Minibinder design against a YODA-like kinase

A histidine stands out at this site, a polar ring on a helix otherwise rich in leucine and alanine. It belongs to the target, the rosid mitogen-activated protein kinase kinase kinase YODA-like, whose sequence here may be a single domain. All structures and outcomes below are computed, and none rests on a binding measurement.

Target sequence: MCAVKEVTLFSDDPKSMESAKQFMQEIHLLSRLQHPNIVQYYGSETVDDKLYIYLEYVSGGSIHKLLREYGQFGELVIRSYTQQILSGLAYLHAKNTLHRDIKGANILVDPNGRVKLADFGMAKHVSLEIITIWYPLYLHLS

Starting binder, 63 residues: QKKKKIKQIKILKIEFIKIFQFFAEQLLKSNDKNPENKKPKLQRLMRIMAKQFPKIAKKILKQ

This is the structural model for those sequences.
């Protein structure tokens, strides 16, 4: 089972154009990322005028939704979620990527308590010019 | 390369503060029948979350 995002590619509507731009940015960034705490990208395709993104399905929902349903989290849950969020962010930053829209709605949790950072439409690749210019085979020195 | 890792930790700290603010805001919005419990809940949240940051910062420095 996977989640599907859909956007119309060729529209005169400014909101649709901005969504398509963010969508393409999300594909570009997510396709290069693989981490236990980041929503996995499975692929994308264009059918007619629509672009589809296939992503890991996270059935537990967002931290925002869970807080509304349960009111508050216990100490062990907060500790686990904080540790996992930081792990995912550290991975992104090591890949010169900033999420830029981290909020409870974009932090998902699966039924096993595994945290997944999602919604990379606002994300930005922060490339170090030295790495990008001098080492075209690598986006980050290893 | 220590400069790069220190920069990573600084950027991570900015995002960590945003995550703390989110949890704190949601904690304060909950309908607690005793509103005087808000300060102890925030102190507990700060204690729990603040302890996690040094752990990940140490990992970054070791990489």
């Amino acid at each position: 089972m996977c989640a599907v995002k859909e956007v119309t590619l060729f529209s005169d509507d400014p909101k649709s154009m901005e969504s398509a731009k963010q969508f393409m940015q999300e594909i570009h960034l997510l396709s290069r990322l693989q981490h236990p705490n980041i929503v996995q990208y499975y692929g994308s395709e264009t059918v007619d005028d629509k672009l589809y993104i296939y992503l890991e399905y996270v059935s537990g929902g967002s931290i925002h939704k869970l807080l509304r349903e349960y009111g508050q989290f216990g100490e062990l849950v907060i500790r686990s979620y904080t540790q996992q969020i930081l792990s995912g962010l550290a991975y992104l930053h090591a890949k010169n990527t900033l999420h830029r829209d981290i909020k409870g709605a974009n932090i998902l949790v699966d039924p096993n308590g595994r945290v997944k950072l999602a919604d990379f439409g606002m994300a930005k690749h922060v490339s170090l010019e030295i790495i990008t210019i001098w080492y075209p085979l690598y986006l980050h020195l290893s | 390369q220590k400069k790069k890792k220190i920069k990573q930790i600084k950027i991570l700290k900015i995002e960590f503060i945003k995550i703390f603010q989110f949890f704190a805001e949601q904690l304060l919005k909950s309908n607690d029948k005793n509103p005087e419990n808000k300060k102890p809940k925030l102190q507990r949240l700060m204690r729990i979350m603040a302890k996690q940051f040094p752990k990940i910062a140490k990992k970054i420095l070791k990489q």

The binder's first helix runs from the target's Ala94 and that histidine, His93, past Leu86 to Leu67. Its second helix lies along target residues Glu75 to Ala90. Each variant is made from the current lead, initially the starting binder, and compared with it.

The first variant combines Q8H and K41Y. Binder Gln8, in the first helix, rests on target Ala94, while Lys41, in the second, has no lasting contact. The pair is predicted to be strongly damaging. No reliable binding pose emerges, and it is unclear which new ring is responsible.

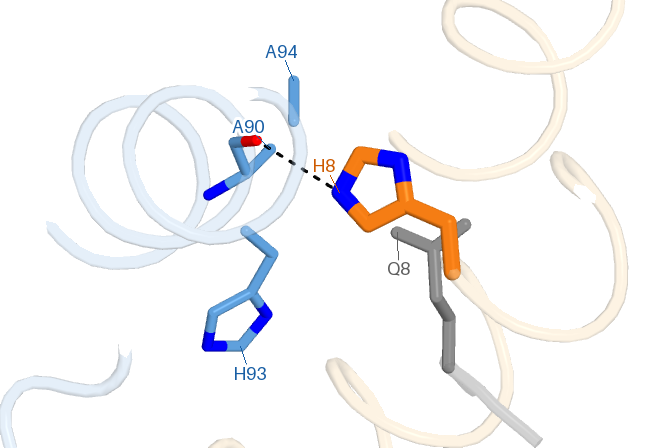
Q8H near target Ala90, His93 and Ala94, with the old side chain gray, the new one orange and target residues blue. Throughout, dashed lines are the polar contacts of just the one model drawn; only those that persist from model to model count as bonds in the text.

I56T alters a second-helix isoleucine that lies against target Leu86 and Ala90. It ranks far worse, with no dependable placement on the target. Threonine is smaller and carries a hydroxyl, so it probably covers this nonpolar patch poorly.

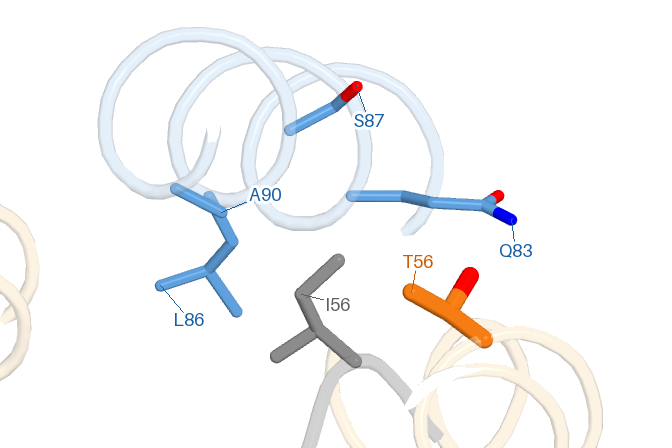
I56T, overlaid on the earlier pose, near target Leu86, Ser87 and Ala90.

Q8V and E15Q change the binder's Gln8, on target Ala94, and Glu15, on target Leu89. Together they are predicted to destabilize the complex. Val8 reaches Ala90, His93 and Ala94, and Gln15 touches Leu89 and His93, but binder Ile56 leaves Ala90. The added contacts evidently do not make up for what is lost, which may include a useful negative charge.

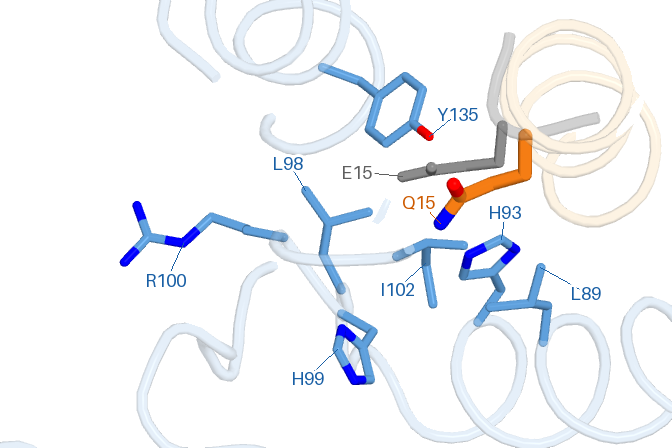
E15Q near target Leu89, His93 and Tyr135.

F23Q replaces a first-helix ring that sits among the target's Ile63, Leu67 and Phe73. The mutation is predicted to be severely damaging, and the binder no longer settles into a credible pose. A polar amide is likely a poor substitute for an aromatic ring in such an oily pocket.

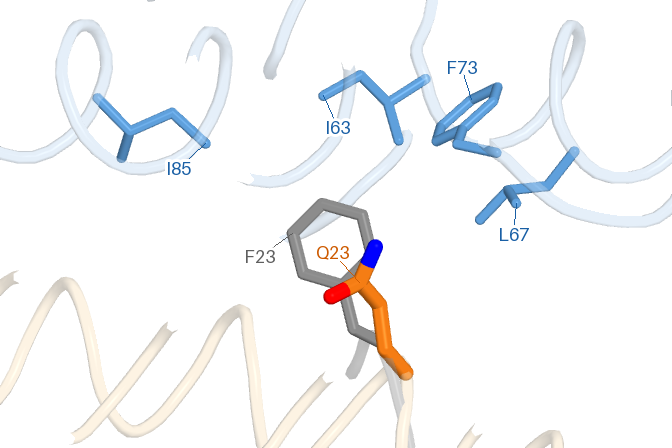
F23Q, overlaid on the earlier pose, near target Ile63, Leu67 and Phe73.

Next come F16A, R47Y and M49R. Binder Phe16 meets target Leu86, Met49 meets target Thr82, and Arg47 has no regular partner. This variant ranks far worse and cannot be placed with confidence. Removing a ring and putting a charge into a packed position are both plausible causes, but they are not tested apart.

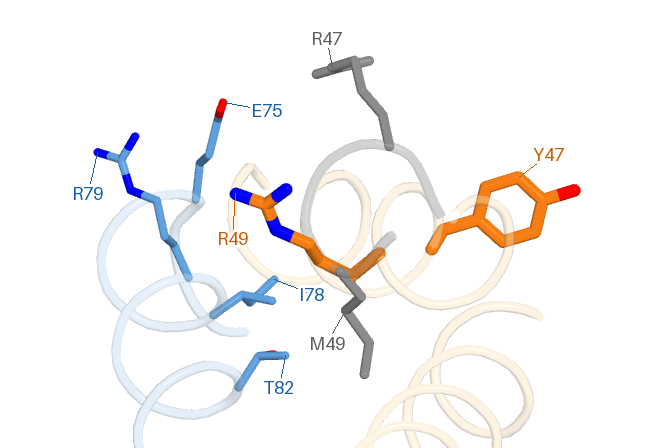
M49R and R47Y, overlaid on the earlier pose, near target Ile78, Arg79 and Thr82.

L12F enlarges a first-helix leucine that nestles against target Leu86, Leu89, Ala90 and His93. It ranks worse. The binder shifts, and Phe12 keeps His93 but otherwise lies on Leu98, Val126 and Ile130. Binder Glu15 gains hydrogen bonds to His93 and the His99 backbone, while binder Phe22 and Phe23 lose target Gly104 and Ile63, respectively. The ring seems too bulky for the leucine's place, disturbing packing farther along the helix.

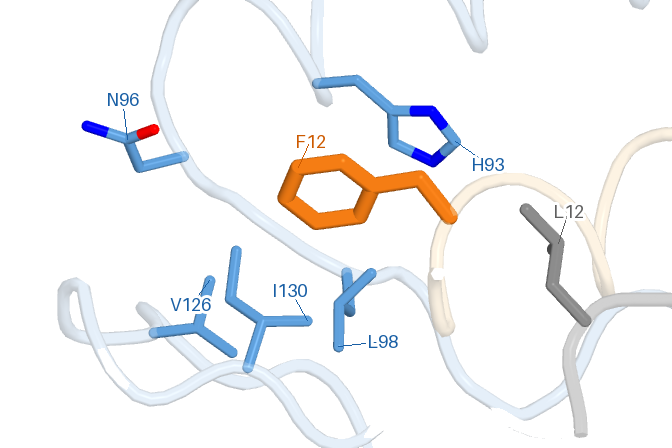
L12F, with the old binder overlaid on the new pose, near target His93, Leu98, Val126 and Ile130.

S30N and L45M involve binder Ser30, a loop residue without a settled contact, and Leu45, which leans on target Ile78 from the second helix. They are predicted to destabilize the complex greatly, leaving no trustworthy pose. Such mild substitutions offer no clear explanation, though either loop shape or the fit at Ile78 could be sensitive.

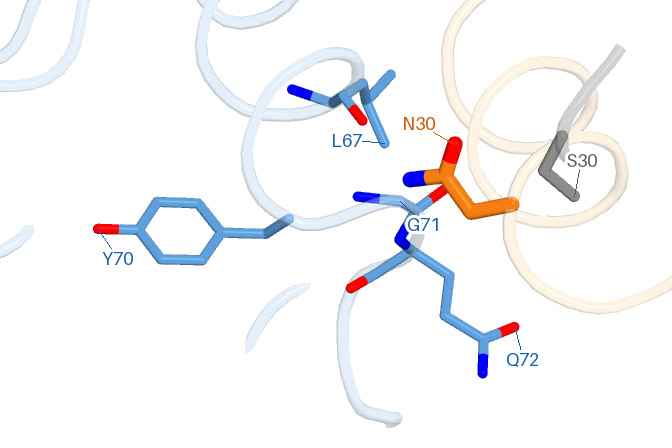
S30N, overlaid on the earlier pose, near target Leu67, Tyr70 and Gln72.

Q1S and K7R fall at the binder's amino terminus and early in its first helix, where neither old residue steadily touches the target. The combination is predicted to be advantageous and becomes the current lead. Ser1 remains free, but Arg7 forms a salt bridge with target Glu129, and binder Ile14 picks up target Pro136. Arginine's longer reach is a likely explanation, although a contribution from Ser1 cannot be excluded.

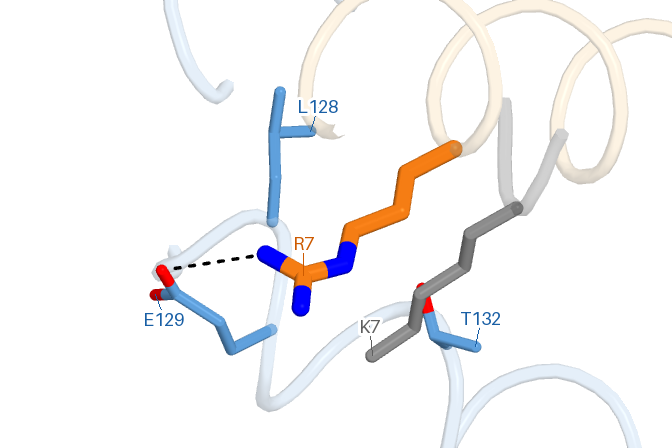
K7R near target Leu128, Glu129 and Thr132.

I48V trims a second-helix residue in contact with target Glu75, Ile78 and Arg79. It is predicted to be tolerated, ranking about level, and is not adopted. Valine keeps the same partners, suggesting that the extra carbon matters little. Elsewhere the Arg7 salt bridge and the contacts of binder Gln52 with target Gln83 and binder Ile60 with target Ala90 disappear, so that bridge may not be essential.

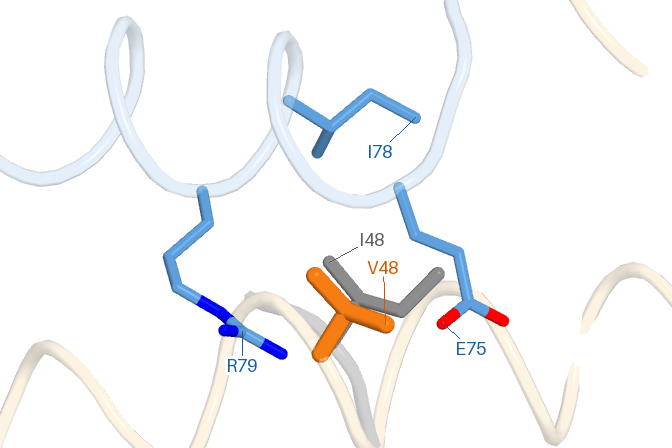
I48V near target Glu75, Ile78 and Arg79.

Another variant carries L12M, E15K and I56E. In the current lead, Leu12 lies on target Leu86, Leu89 and Ala90; Glu15 touches Leu89 and hydrogen-bonds to Tyr135; and Ile56 covers Leu86, Ser87 and Ala90. The variant ranks far worse, with no convincing pose. A polar residue at position 56 would fit the I56T result, but the charge reversal and the methionine may also contribute.

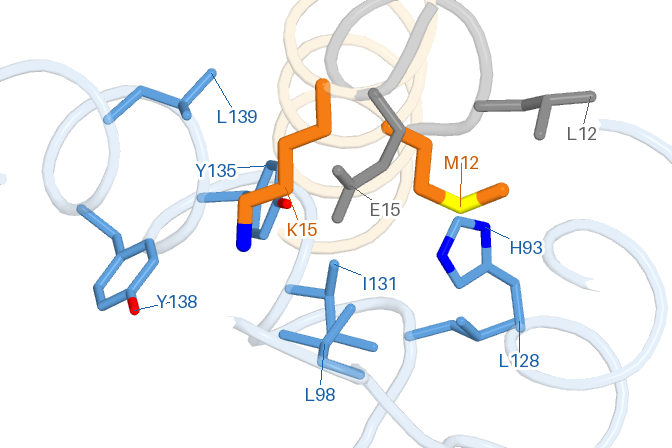
L12M and E15K, overlaid on the earlier pose, near target His93, Leu98 and Tyr135.

R7K and M49F change the arginine paired with target Glu129 and the methionine on target Thr82. The result is predicted to be damaging. The binder takes a different pose, in which Lys7 has no stable partner and Phe49 spans Thr82 and Leu86. Either the lost ion pair or the bulkier ring could account for this.

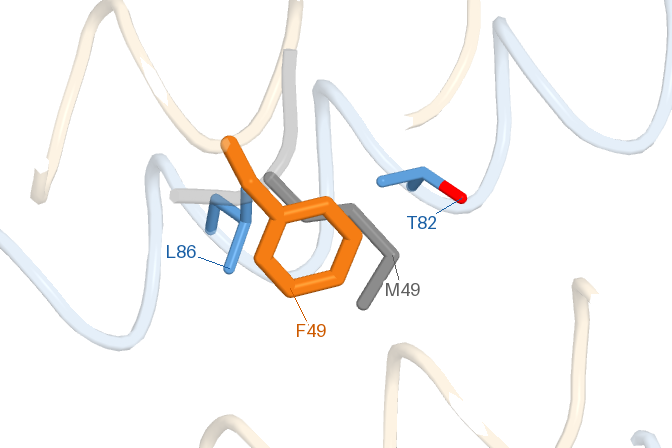
M49F, with the old binder overlaid on the new pose, near target Thr82 and Leu86.

L12W, F16N and Q52N all face the same target helix. Binder Leu12 contacts Leu86, Leu89 and Ala90, Phe16 contacts Thr82 and Leu86, and Gln52 contacts Arg79, Thr82 and Gln83. A large destabilization of the complex is predicted, and no pose is well supported. Tryptophan may be too large, as phenylalanine appeared to be, while the asparagines may leave target surface uncovered.

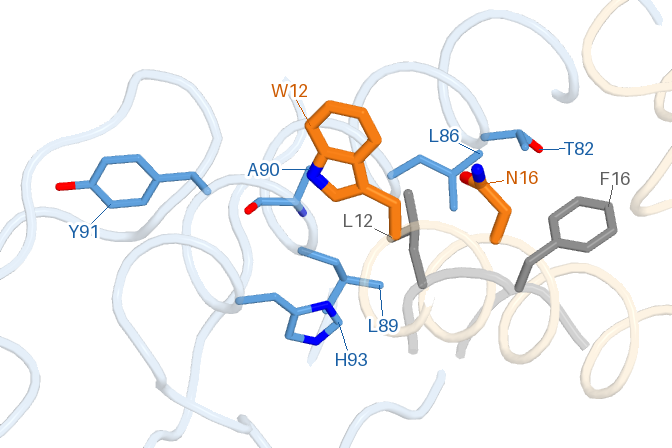
L12W and F16N, overlaid on the earlier pose, near target Thr82, Leu86, Leu89 and His93.

P54N replaces a second-helix proline that makes no sustained contact with the target. This variant ranks better and takes over as the current lead. Asn54 also stays off the target. Binder Leu12 and Glu15 now touch His93, Glu15 with a hydrogen bond, while binder Gln8, Ile14 and Gln52 lose Ala94, Pro136 and Gln83, respectively. The benefit is probably indirect, since removing proline restores a backbone hydrogen-bond donor and may steady the helix.

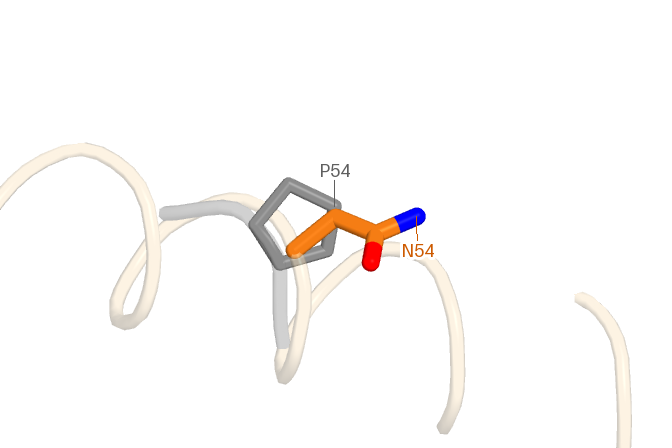
P54N, with no target residue near enough to be drawn.

I11K and I14P alter first-helix isoleucines, Ile11 on target His93 and Ile131, and Ile14 on target Tyr135 and Leu139. The pair is predicted to be highly damaging. The pose moves, Lys11 retains only His93, Pro14 loses steady contact, and binder Glu15 parts from His93 and His99. Lost nonpolar packing and a mid-helix proline are both reasonable suspects.

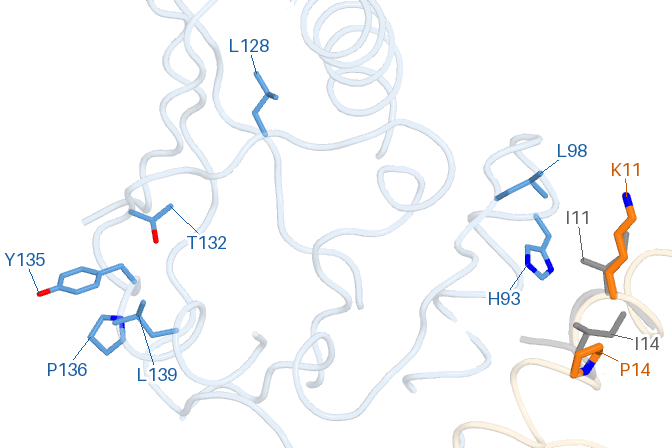
I11K and I14P near target His93, Leu128, Tyr135 and Leu139.

K4R and K18R exchange first-helix lysines, of which Lys4 only grazes target Leu128 and Lys18 rests on target Ile102. The ranking is essentially unchanged, and the current lead stays. Arg4 has no consistent contact and Arg18 keeps Ile102, so either long, positive side chain appears to serve.

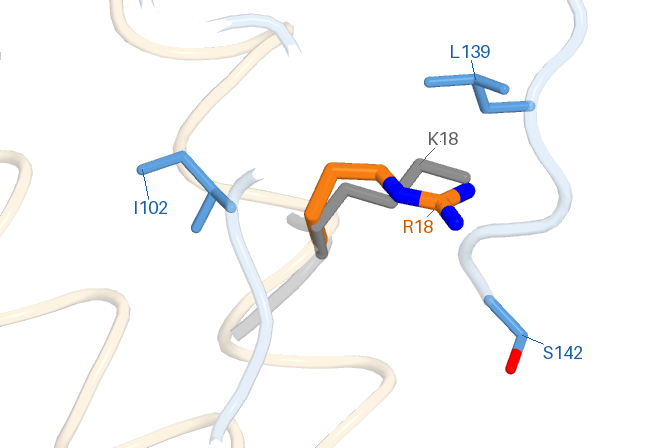
K18R near target Ile102, Leu139 and Ser142.

K13Y, Q26P and F53Y are introduced together. Binder Lys13 has no persistent contact, Gln26 meets target Leu67 late in the first helix, and Phe53 meets target Leu86 from the second. The set is predicted to stabilize the complex and is carried forward. Tyr13 stays clear of the target, Pro26 keeps Leu67, and Tyr53 just brushes Leu86. Binder Phe23 gains Ile78 and Tyr81, and Arg44 packs against Glu75, while Leu12 and Glu15 let go of His93. Better seating of Phe23 may explain the gain, but no single mutation can be credited.

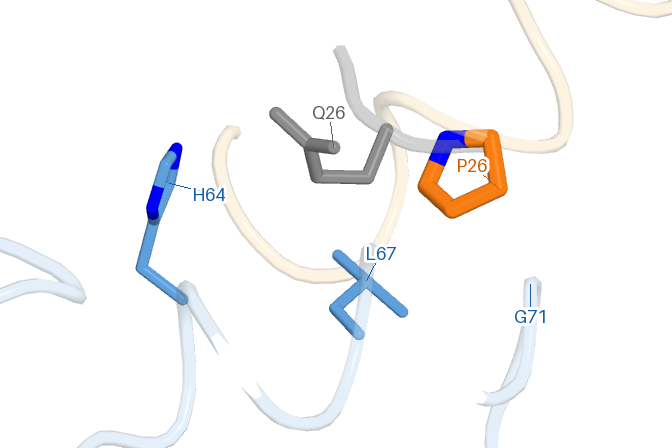
Q26P near target His64, Leu67 and Gly71.

This is the best design overall, carrying Q1S, K7R, K13Y, Q26P, F53Y and P54N. It ranks far better than the starting binder, and its interface is predicted with confidence.

Final binder: SKKKKIRQIKILYIEFIKIFQFFAEPLLKSNDKNPENKKPKLQRLMRIMAKQYNKIAKKILKQ

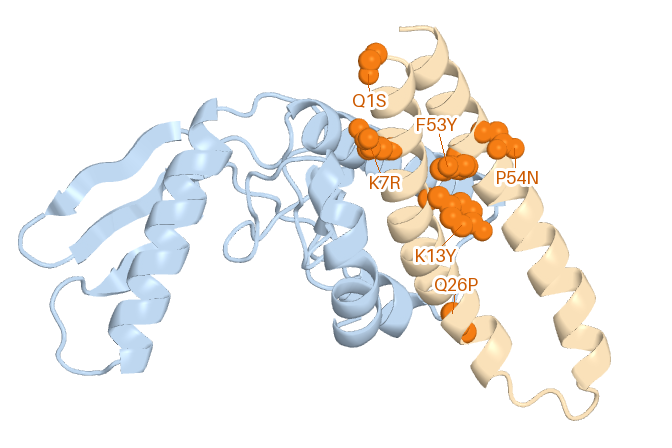
The final complex, with the target pale blue, the binder pale orange and side chains that differ from the start as orange spheres.

The predictions favor a largely nonpolar binding face. Single mutations support a phenylalanine at binder position 23, finally lodged against target Phe73, Ile78 and Tyr81; leucine over a larger ring at 12, against Leu86, Leu89 and Ala90; and isoleucine over threonine at 56, against Leu86. Binder Ile11, Ile14, Phe16, Leu45 and Met49 look worth keeping, though they were changed only alongside other residues. Binder Ile19, on target Ile85, and Phe22, on Ile63, His64, Leu67 and Gly104, complete the face but are untested.

At the edges, the models favor arginines at binder positions 7 and 44, opposite target Glu129 and Glu75, with the latter also untested. Glu15 is best retained, as both variants replacing it rank worse, and position 48 accepts isoleucine or valine. The predictions argue against polar residues in the nonpolar core, extra bulk at 12 and proline at 54, although the best design has a proline at 26. Added contacts with target His93 do not by themselves signal stronger predicted binding.